# Fitting a helical minibinder to a nitroreductase surface

A surface of exposed leucines and valines, interspersed with charged residues, poses a chemical problem: a binder must cover the nonpolar side chains without stranding a charge away from water or a partner. Here that surface belonged to a nitroreductase family deazaflavin-dependent oxidoreductase from Rhodococcus, and the binder was a 63-residue design with two helices.

Target sequence: MPTAARPTRRAGPISPVSDEGGAATGRSVLRRLAERVYDDAVLVVDTAFTVVRVAVWRSRWKPALTAVRRYNKSVLNPVILKRRGATVTAVHHVGRRSGKPYVTPVWAERAGQSFFVHLPYGTDVDWCRNVLAGGGCTLEQAGVRYDVVAPVVVPAAEAEPHLTPASRRMHRLFGVRSYLRLDVAPEAKVD

Starting binder: SIEAAVEYVYGKYGEIAEAVKKLMAKLEESDDDEDEDLEEELEELEEELDEVRFYAYILMMNI

Structure prediction before any mutation:
């Protein structure tokens, strides 16, 4: 009489380190994603003001431009800088005529000893003109400050190997053609 | 264009938010939180949210 053998389950070795456990569950990942979605709602709603700000910028109507710059300085830029986390970079720059310090949020991607800063509105914006005139600036990314020098506008093709997929898709949607490259300054020797 | 990017941000964010809401409701009704299709969908939604967030920041910066 033949006896059918039951299949035995092979117990594989338990992975010796599984990241303290809880972050791997679908429920915990979904909860964190929901929190991110909630946190980003204000950011997304605020993009409506971008339509107005761009229209004002294109119009070259001086009273409206003054109002937009005041709003950006007083409200928008502080909010972005406060909420930025590791993903948004602060440019600390100096007015080329006023000598006053400013801080402007930008998107920059690190490549070795260089940063590539996105220019969705081109070079004709105050922070970019100030950085070019001053021959550099301080970038603050993820709490770390970098003294950067040798600012140069480069074609998108030079930046492209260093970009994330999302940044590359942004090129096509915005029509971005160039980046500002900045090089991290050598550490000074102290004797 | 800038206008195309704004339309994309609003539309895509709404789609992501609705998808997350549906997944939350589904998991409250089910014990099956280790579904491979769930893990793939979550990864896709995270990538899409990262892209939406990126575009929103770019849109708001530096005029």
């Amino acid at each position: 009489m033949p006896t059918a053998a039951r299949p035995t389950r092979r117990a594989g070795p338990i992975s010796p380190v599984s990241d303290e456990g809880g972050a791997a569950t679908g429920r915990s990942v979904l909860r964190r994603l929901a929190e991110r979605v909630y946190d980003d709602a204000v950011l997304v709603v605020d993009t409506a003001f971008t339509v107005v700000r761009v229209a004002v910028w294109r119009s070259r109507w001086k009273p409206a431009l003054t109002a937009v710059r005041r709003y950006n300085k007083s409200v928008l830029n502080p909010v972005i800088l406060k909420r930025r986390g590791a993903t948004v970079t602060a440019v600390h720059h100096v007015g080329r005529r006023s000598g006053k310090p400013y801080v402007t949020p930008v998107w920059a991607e690190r490549a070795g000893q260089s940063f590539f800063v996105h220019l969705p509105y081109g070079t004709d914006v105050d922070w970019c003109r100030n950085v070019l005139a001053g021959g550099g600036c301080t970038l603050e990314q993820a709490g770390v400050r970098y003294d950067v020098v040798a600012p140069v506008v480069v074609p998108a093709a030079e930046a492209e190997p260093h970009l994330t997929p999302a940044s590359r898709r942004m090129h096509r949607l915005f029509g971005v053609r160039s980046y500002l490259r900045l090089d991290v300054a050598p550490e000074a020797k102290v004797d | 264009s800038i206008e195309a990017a704004v339309e994309y941000v609003y539309g895509k964010y709404g789609e992501i938010a609705e998808a997350v809401k549906k997944l939350m409701a589904k998991l409250e009704e089910s014990d099956d939180d280790e579904d491979e299709d769930l893990e793939e969908e979550l990864e896709e939604l995270e990538e899409e949210l990262d892209e939406v967030r990126f575009y929103a920041y770019i849109l708001m910066m530096n005029i």

All structures and binding outcomes described here were computer predictions, not laboratory measurements. Every replacement was made in the binder, on the running best, which at first was the starting design.

## 1. Position 50

Changing aspartate 50 to glutamate left predicted binding about the same. From the second helix, either acid formed a salt bridge with target Arg36, so the pairing apparently tolerated an extra methylene. Asp50 stayed.

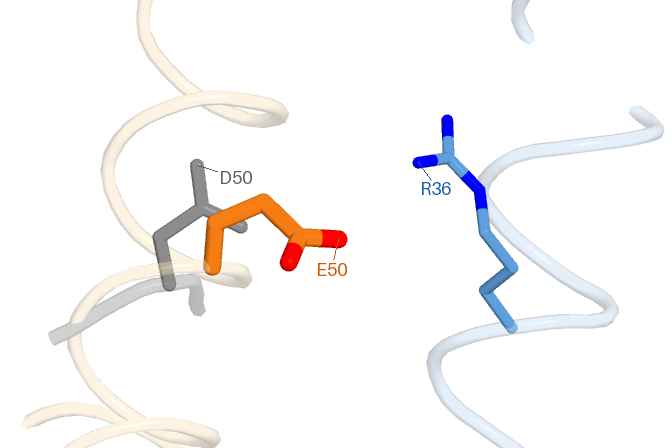
Aspartate 50 to glutamate beside target Arg36, with the old side chain gray, the new one orange and target residues blue. In every panel, a dashed line is a polar contact in that particular model; a bond that most other predictions lack is treated as absent in the text.

## 2. Position 62

The calculation was indifferent to asparagine 62 to phenylalanine, in the binder's tail. The ring lay against target Tyr121 instead of Trp127, while binder Ile63 lost its contacts with target Arg53, Val54 and Tyr121. Gain and loss may have cancelled, and Asn62 remained.

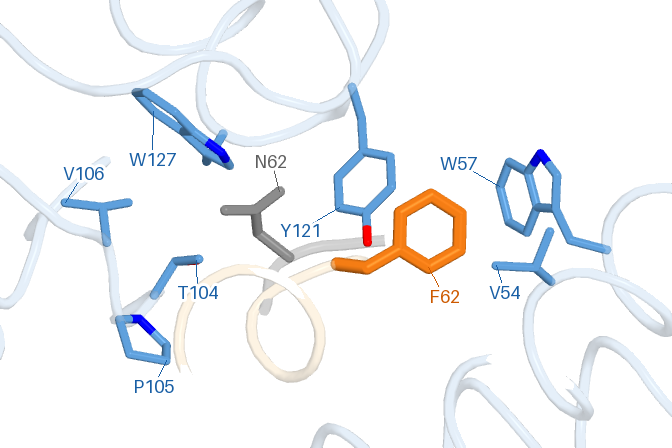
Asparagine 62 to phenylalanine, with target Tyr121 and Trp127.

## 3. Position 42

With leucine 42 to glutamate, predicted binding was weaker. This second-helix leucine had covered target Gly26, Val29 and Leu30; glutamate reached only the latter two. A carboxylate there probably gave up water without finding a polar partner. Leucine was retained.

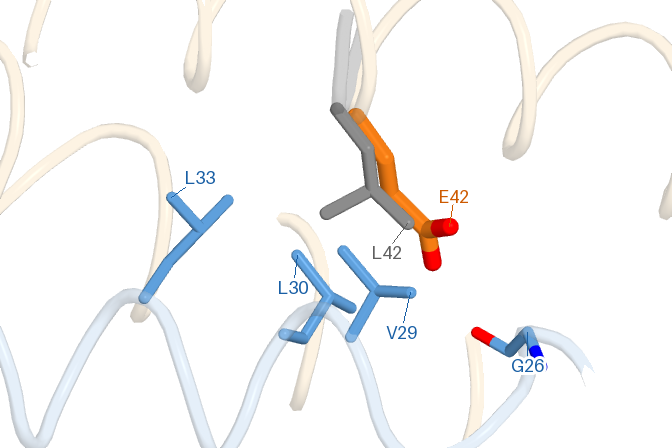
Leucine 42 to glutamate, facing target Gly26, Val29 and Leu30.

## 4. Positions 6, 13, 42 and 56

A variant combining valine 6 to methionine, tyrosine 13 to alanine, leucine 42 to phenylalanine and alanine 56 to valine was strongly disfavored by the calculation and dropped. It could not be placed reliably on the target. Binder Tyr13 had hydrogen-bonded to the backbone of target Val37 and lain across Asp40, Ala41 and Val44. Removing that ring was a plausible cause, though no replacement was isolated.

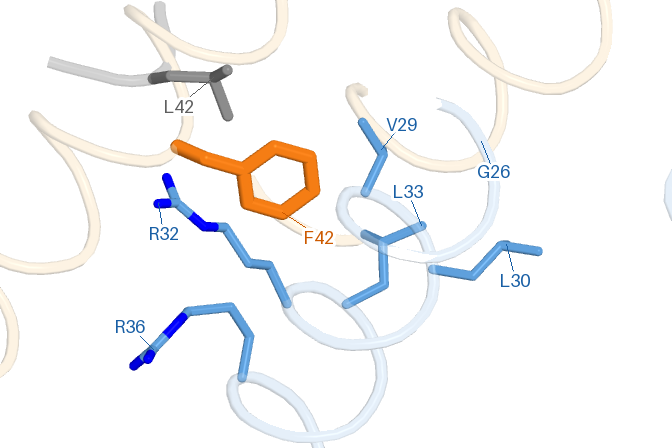
Leucine 42 to phenylalanine, near target Val29, Leu30 and Leu33.

## 5. Position 45

Leucine 45 to phenylalanine made little difference to predicted binding and was not kept. Leucine had rested on target Leu33, which the ring only grazed. New contacts elsewhere, including binder Tyr55 with target Phe174, may have compensated.

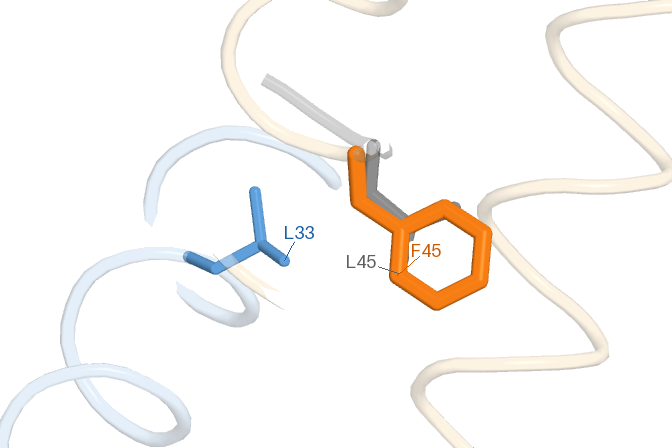
Leucine 45 to phenylalanine, beside target Leu33.

## 6. Positions 54, 60 and 63

Together, phenylalanine 54 to glutamine, methionine 60 to isoleucine and isoleucine 63 to methionine were favored by the calculation, giving a new running best. Binder Gln54 stayed against target Trp107 and traded some nonpolar contact for a hydrogen bond to target Ser167, a natural partner for an amide. At the end of the second helix, Ile60 added target Thr47, while the tail's Met63 kept its predecessor's partners. Credit belonged to the group.

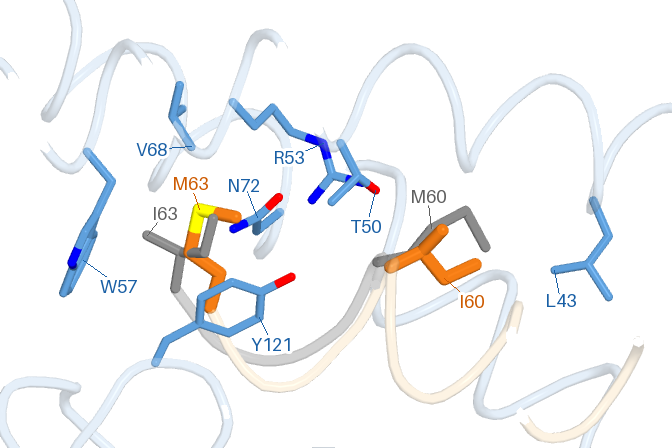
Methionine 60 to isoleucine and isoleucine 63 to methionine, with target Leu43, Arg53, Trp57 and Tyr121.

## 7. Positions 2, 6 and 27

The variant carrying isoleucine 2 to methionine, valine 6 to tyrosine and leucine 27 to tyrosine was predicted to bind more weakly. Along the binder's first helix, Met2 lost target Val54 and Phe174, and Tyr6 found no new partners. Binder Tyr27 lost target Leu30 and a backbone hydrogen bond to target Arg27. Poorer packing at either end of the helix could have been responsible, and none was carried forward.

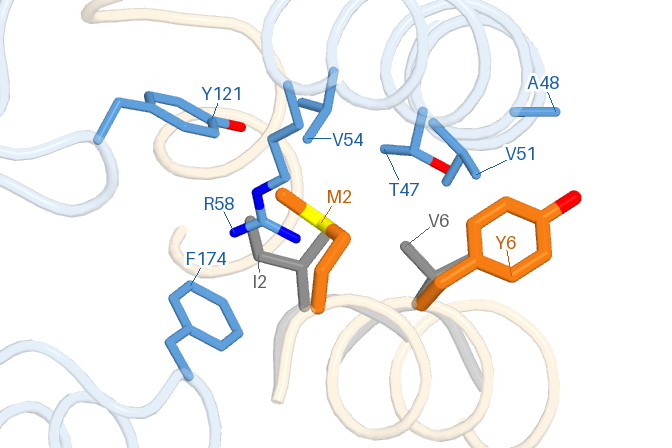
Isoleucine 2 to methionine and valine 6 to tyrosine, with target Val51, Val54, Tyr121 and Phe174.

## 8. Position 2

With isoleucine 2 to glutamate, predicted binding was stronger, and the variant became the running best. Glutamate preserved contact with target Val54 and Phe174, exchanged Tyr121 for Val51, and formed a salt bridge with target Arg58. Its methylenes apparently supplied packing while its tip found an opposite charge, something glutamate at binder position 42 had lacked.

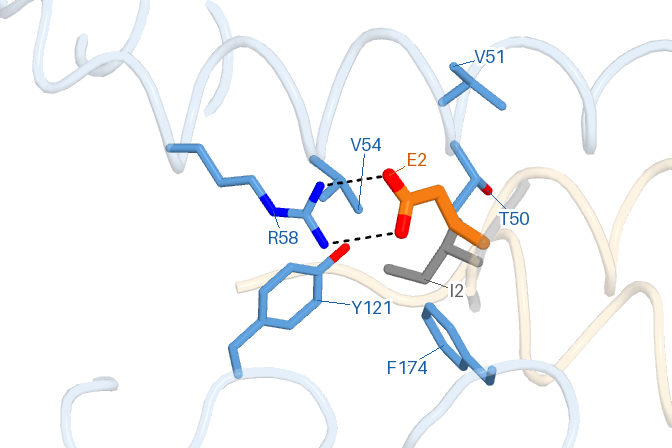
Isoleucine 2 to glutamate, among target Val51, Val54, Arg58 and Phe174.

## 9. Position 55

Tyrosine 55 to asparagine greatly weakened predicted binding and was discarded. From the second helix, tyrosine had covered target Ala166 and Met170 and hydrogen-bonded to Arg169. The variant had no trustworthy bound arrangement, but a short amide was probably unable to span that patch.

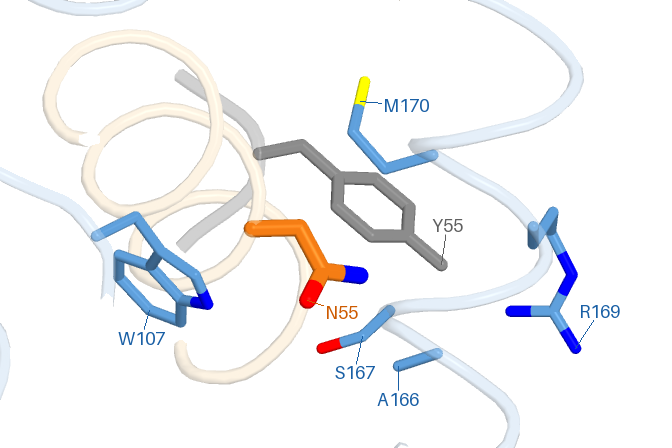
Tyrosine 55 to asparagine, laid onto the earlier design's pose near target Ala166, Arg169 and Met170.

## 10. Position 60

Isoleucine 60 to leucine was roughly neutral in the calculation, so the running best stood. Both isomers touched target Asp46 and Thr47. Leucine gave up target Ile80 for Leu43, Leu76 and a backbone hydrogen bond to target Arg53, suggesting room for more than one nonpolar shape.

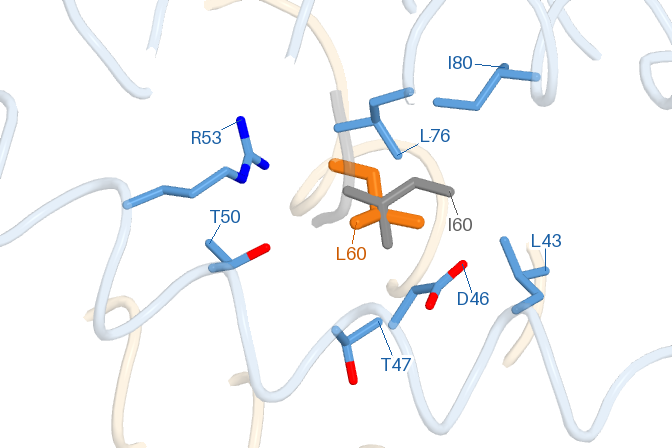
Isoleucine 60 to leucine, with target Leu43, Asp46, Thr47, Leu76 and Ile80.

## 11. Position 6

After valine 6 to tryptophan, the design was predicted to bind far more weakly. The indole kept target Thr47 and Ala48 and added Val51, but binder Glu2 and Glu3 lost that same valine, and binder Tyr10 lost its hydrogen bond to the backbone of target Val45. The bulky ring seemed to unseat its neighbors. Valine stayed.

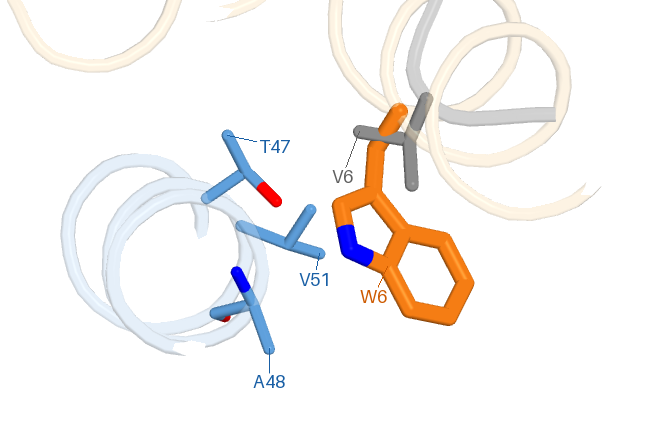
Valine 6 to tryptophan, against target Thr47, Ala48 and Val51.

## 12. Position 50

The calculation heavily disfavored aspartate 50 to tryptophan and gave no dependable placement for the binder. Unlike glutamate, tryptophan could not preserve the salt bridge to target Arg36. Lost charge, added bulk or both may have mattered, and aspartate was kept.

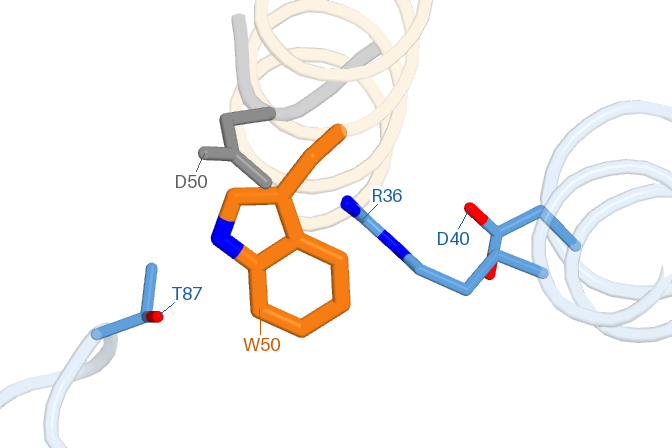
Aspartate 50 to tryptophan, laid onto the earlier design's pose beside target Arg36, Asp40 and Thr87.

## 13. Positions 3, 26, 60 and 61

A variant combining glutamate 3 to phenylalanine, lysine 26 to glutamate, isoleucine 60 to leucine and methionine 61 to leucine was predicted to bind more tightly and became the running best. In the tail, Leu61 added target Ile80 and Pro105 to the Val88, Val106 and Trp107 that methionine had touched. Binder Ile58 and Asn62 also gained hydrogen bonds to target His118.

Binder Phe3 met target Val51 as glutamate had, binder Glu26 made no lasting contact, and Leu60 had been neutral alone. Fuller nonpolar packing by Leu61 was thus an attractive explanation, but it was never tested separately.

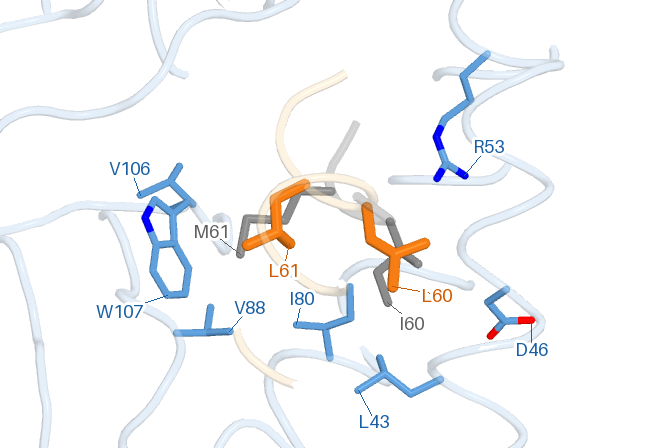
Methionine 61 to leucine and isoleucine 60 to leucine, with target Leu43, Ile80, Val88 and Trp107.

## 14. Position 20

Predicted binding fell sharply with valine 20 to leucine, which was set aside. The longer side chain reached from the first helix to target Leu30 and Val37 as well as Leu33 and Ala34. Meanwhile binder Leu23 lost target Leu30, and binder Ile58 lost its hydrogen bond to target His118. As with tryptophan at position 6, the extra contact may have reflected crowding.

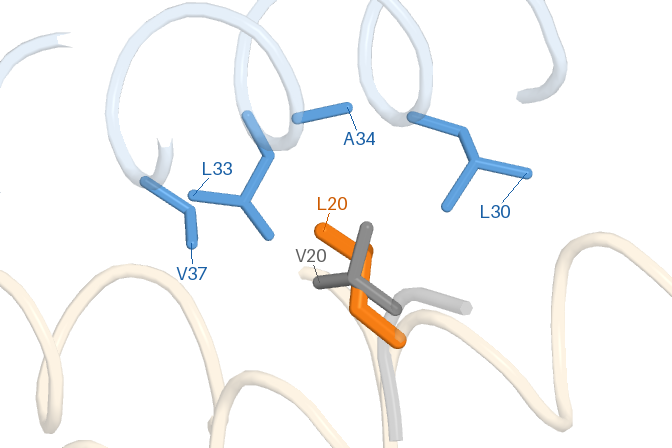
Valine 20 to leucine, among target Leu30, Leu33, Ala34 and Val37.

## 15. Position 56

Alanine 56 to serine left the prediction essentially unchanged and was not adopted. Both small side chains sat against target Leu43, so the hydroxyl appeared tolerable but found no partner on the target.

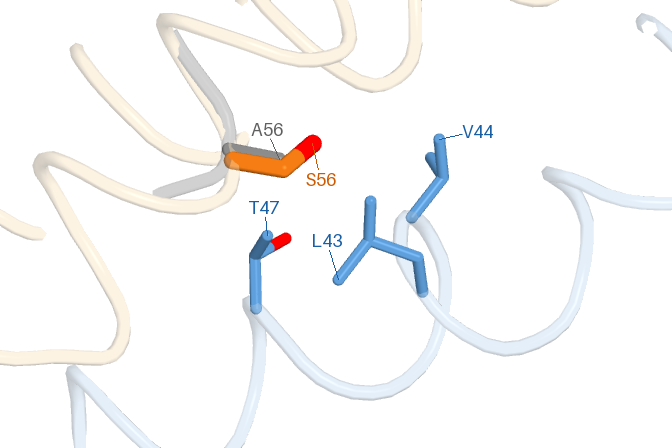
Alanine 56 to serine, near target Leu43, Val44 and Thr47.

## 16. Positions 6, 9, 10 and 33

Valine 6 to lysine, valine 9 to asparagine, tyrosine 10 to alanine and aspartate 33 to leucine jointly made predicted binding much weaker, and all were dropped. The binder adopted a different pose. Its Tyr10 had covered target Val44, Val45 and Ala48, and Asp33, in the loop between its helices, had formed a salt bridge with target Arg27. Removing these while making the first helix's contact face more polar probably undermined the original fit, though the blame could not be divided.

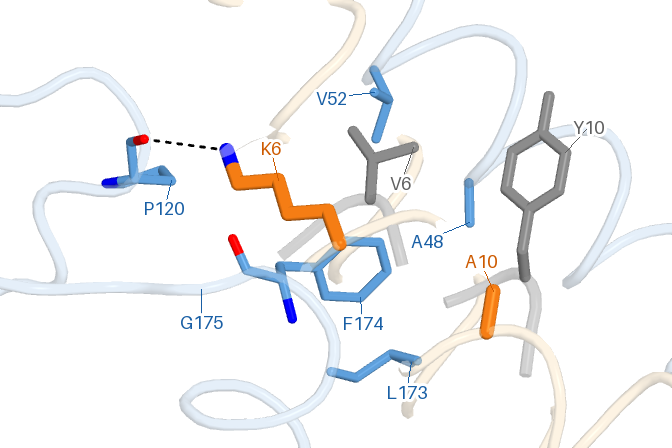
Valine 6 to lysine and tyrosine 10 to alanine, with the old binder laid onto the new pose near target Ala48, Val52, Leu173 and Phe174.

## 17. Positions 3, 55, 60 and 63

Together, phenylalanine 3 to glutamate, tyrosine 55 to phenylalanine, leucine 60 to isoleucine and methionine 63 to isoleucine were strongly disfavored by the calculation and not retained. Binder Met63 had reached target Arg53, Trp57, Val68 and Tyr121, whereas isoleucine touched only Trp57. Binder Phe55, lacking the hydroxyl, kept target Met170 but exchanged Ala166 for Arg169 and Leu173. Since Glu3, Ile60 and Ile63 had each appeared in an earlier running best, the contacts did not single out a cause.

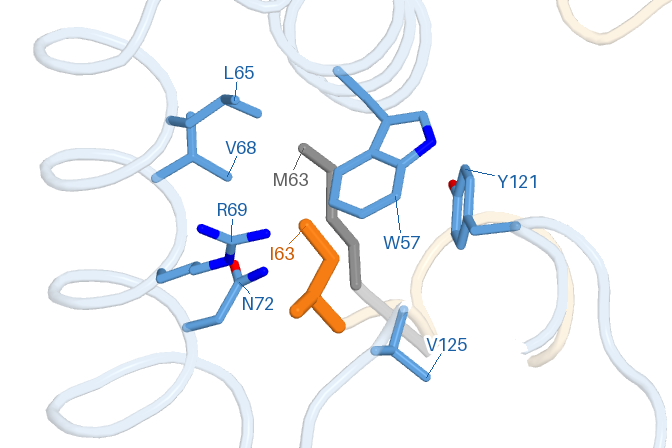
Methionine 63 to isoleucine, with target Trp57, Val68 and Tyr121.

## What this target wanted

The best design overall was variant 13, predicted to bind far more tightly than the start, with a confidently modelled interface. It carried Glu2, Phe3, Glu26, Gln54, Leu60, Leu61 and Met63.

Final binder: SEFAAVEYVYGKYGEIAEAVKKLMAELEESDDDEDEDLEEELEELEEELDEVRQYAYILLLNM

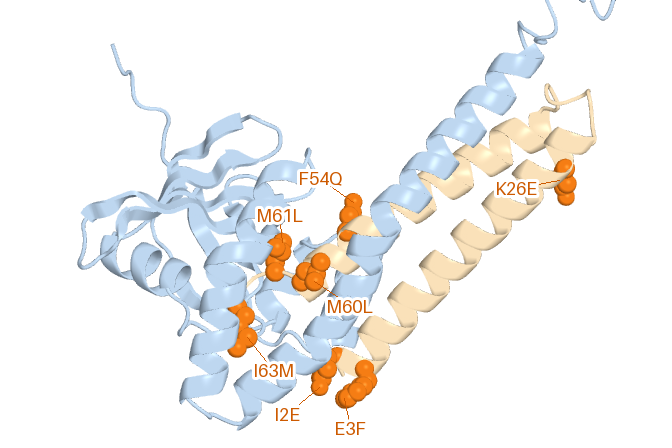
The final complex, with the target pale blue, the binder pale orange and side chains that differ from the start as orange spheres.

The predictions favored a close nonpolar fit along the target's helical surface. In the binder, that meant compact valines at 6 and 20, leucine at 42, and tyrosine at 55 against target Ala166 and Met170. Binder tyrosines 10 and 13 combined packing with hydrogen bonds to the target backbone, although they were replaced only in groups. The favored tail, also established in groups, placed Leu61 by target Val88 and Trp107, and Met63 by target Trp57 and Tyr121. Position 60 accepted leucine or isoleucine, and 56 alanine or serine.

Acids were favored where they met arginines: binder Glu2 with target Arg58, and aspartate or glutamate at 50 with target Arg36. The predictions argued against an unpaired charge at 42, a short polar residue at 55, a bulky neutral one at 50, and larger side chains at 6 or 20, even when these touched more of the target.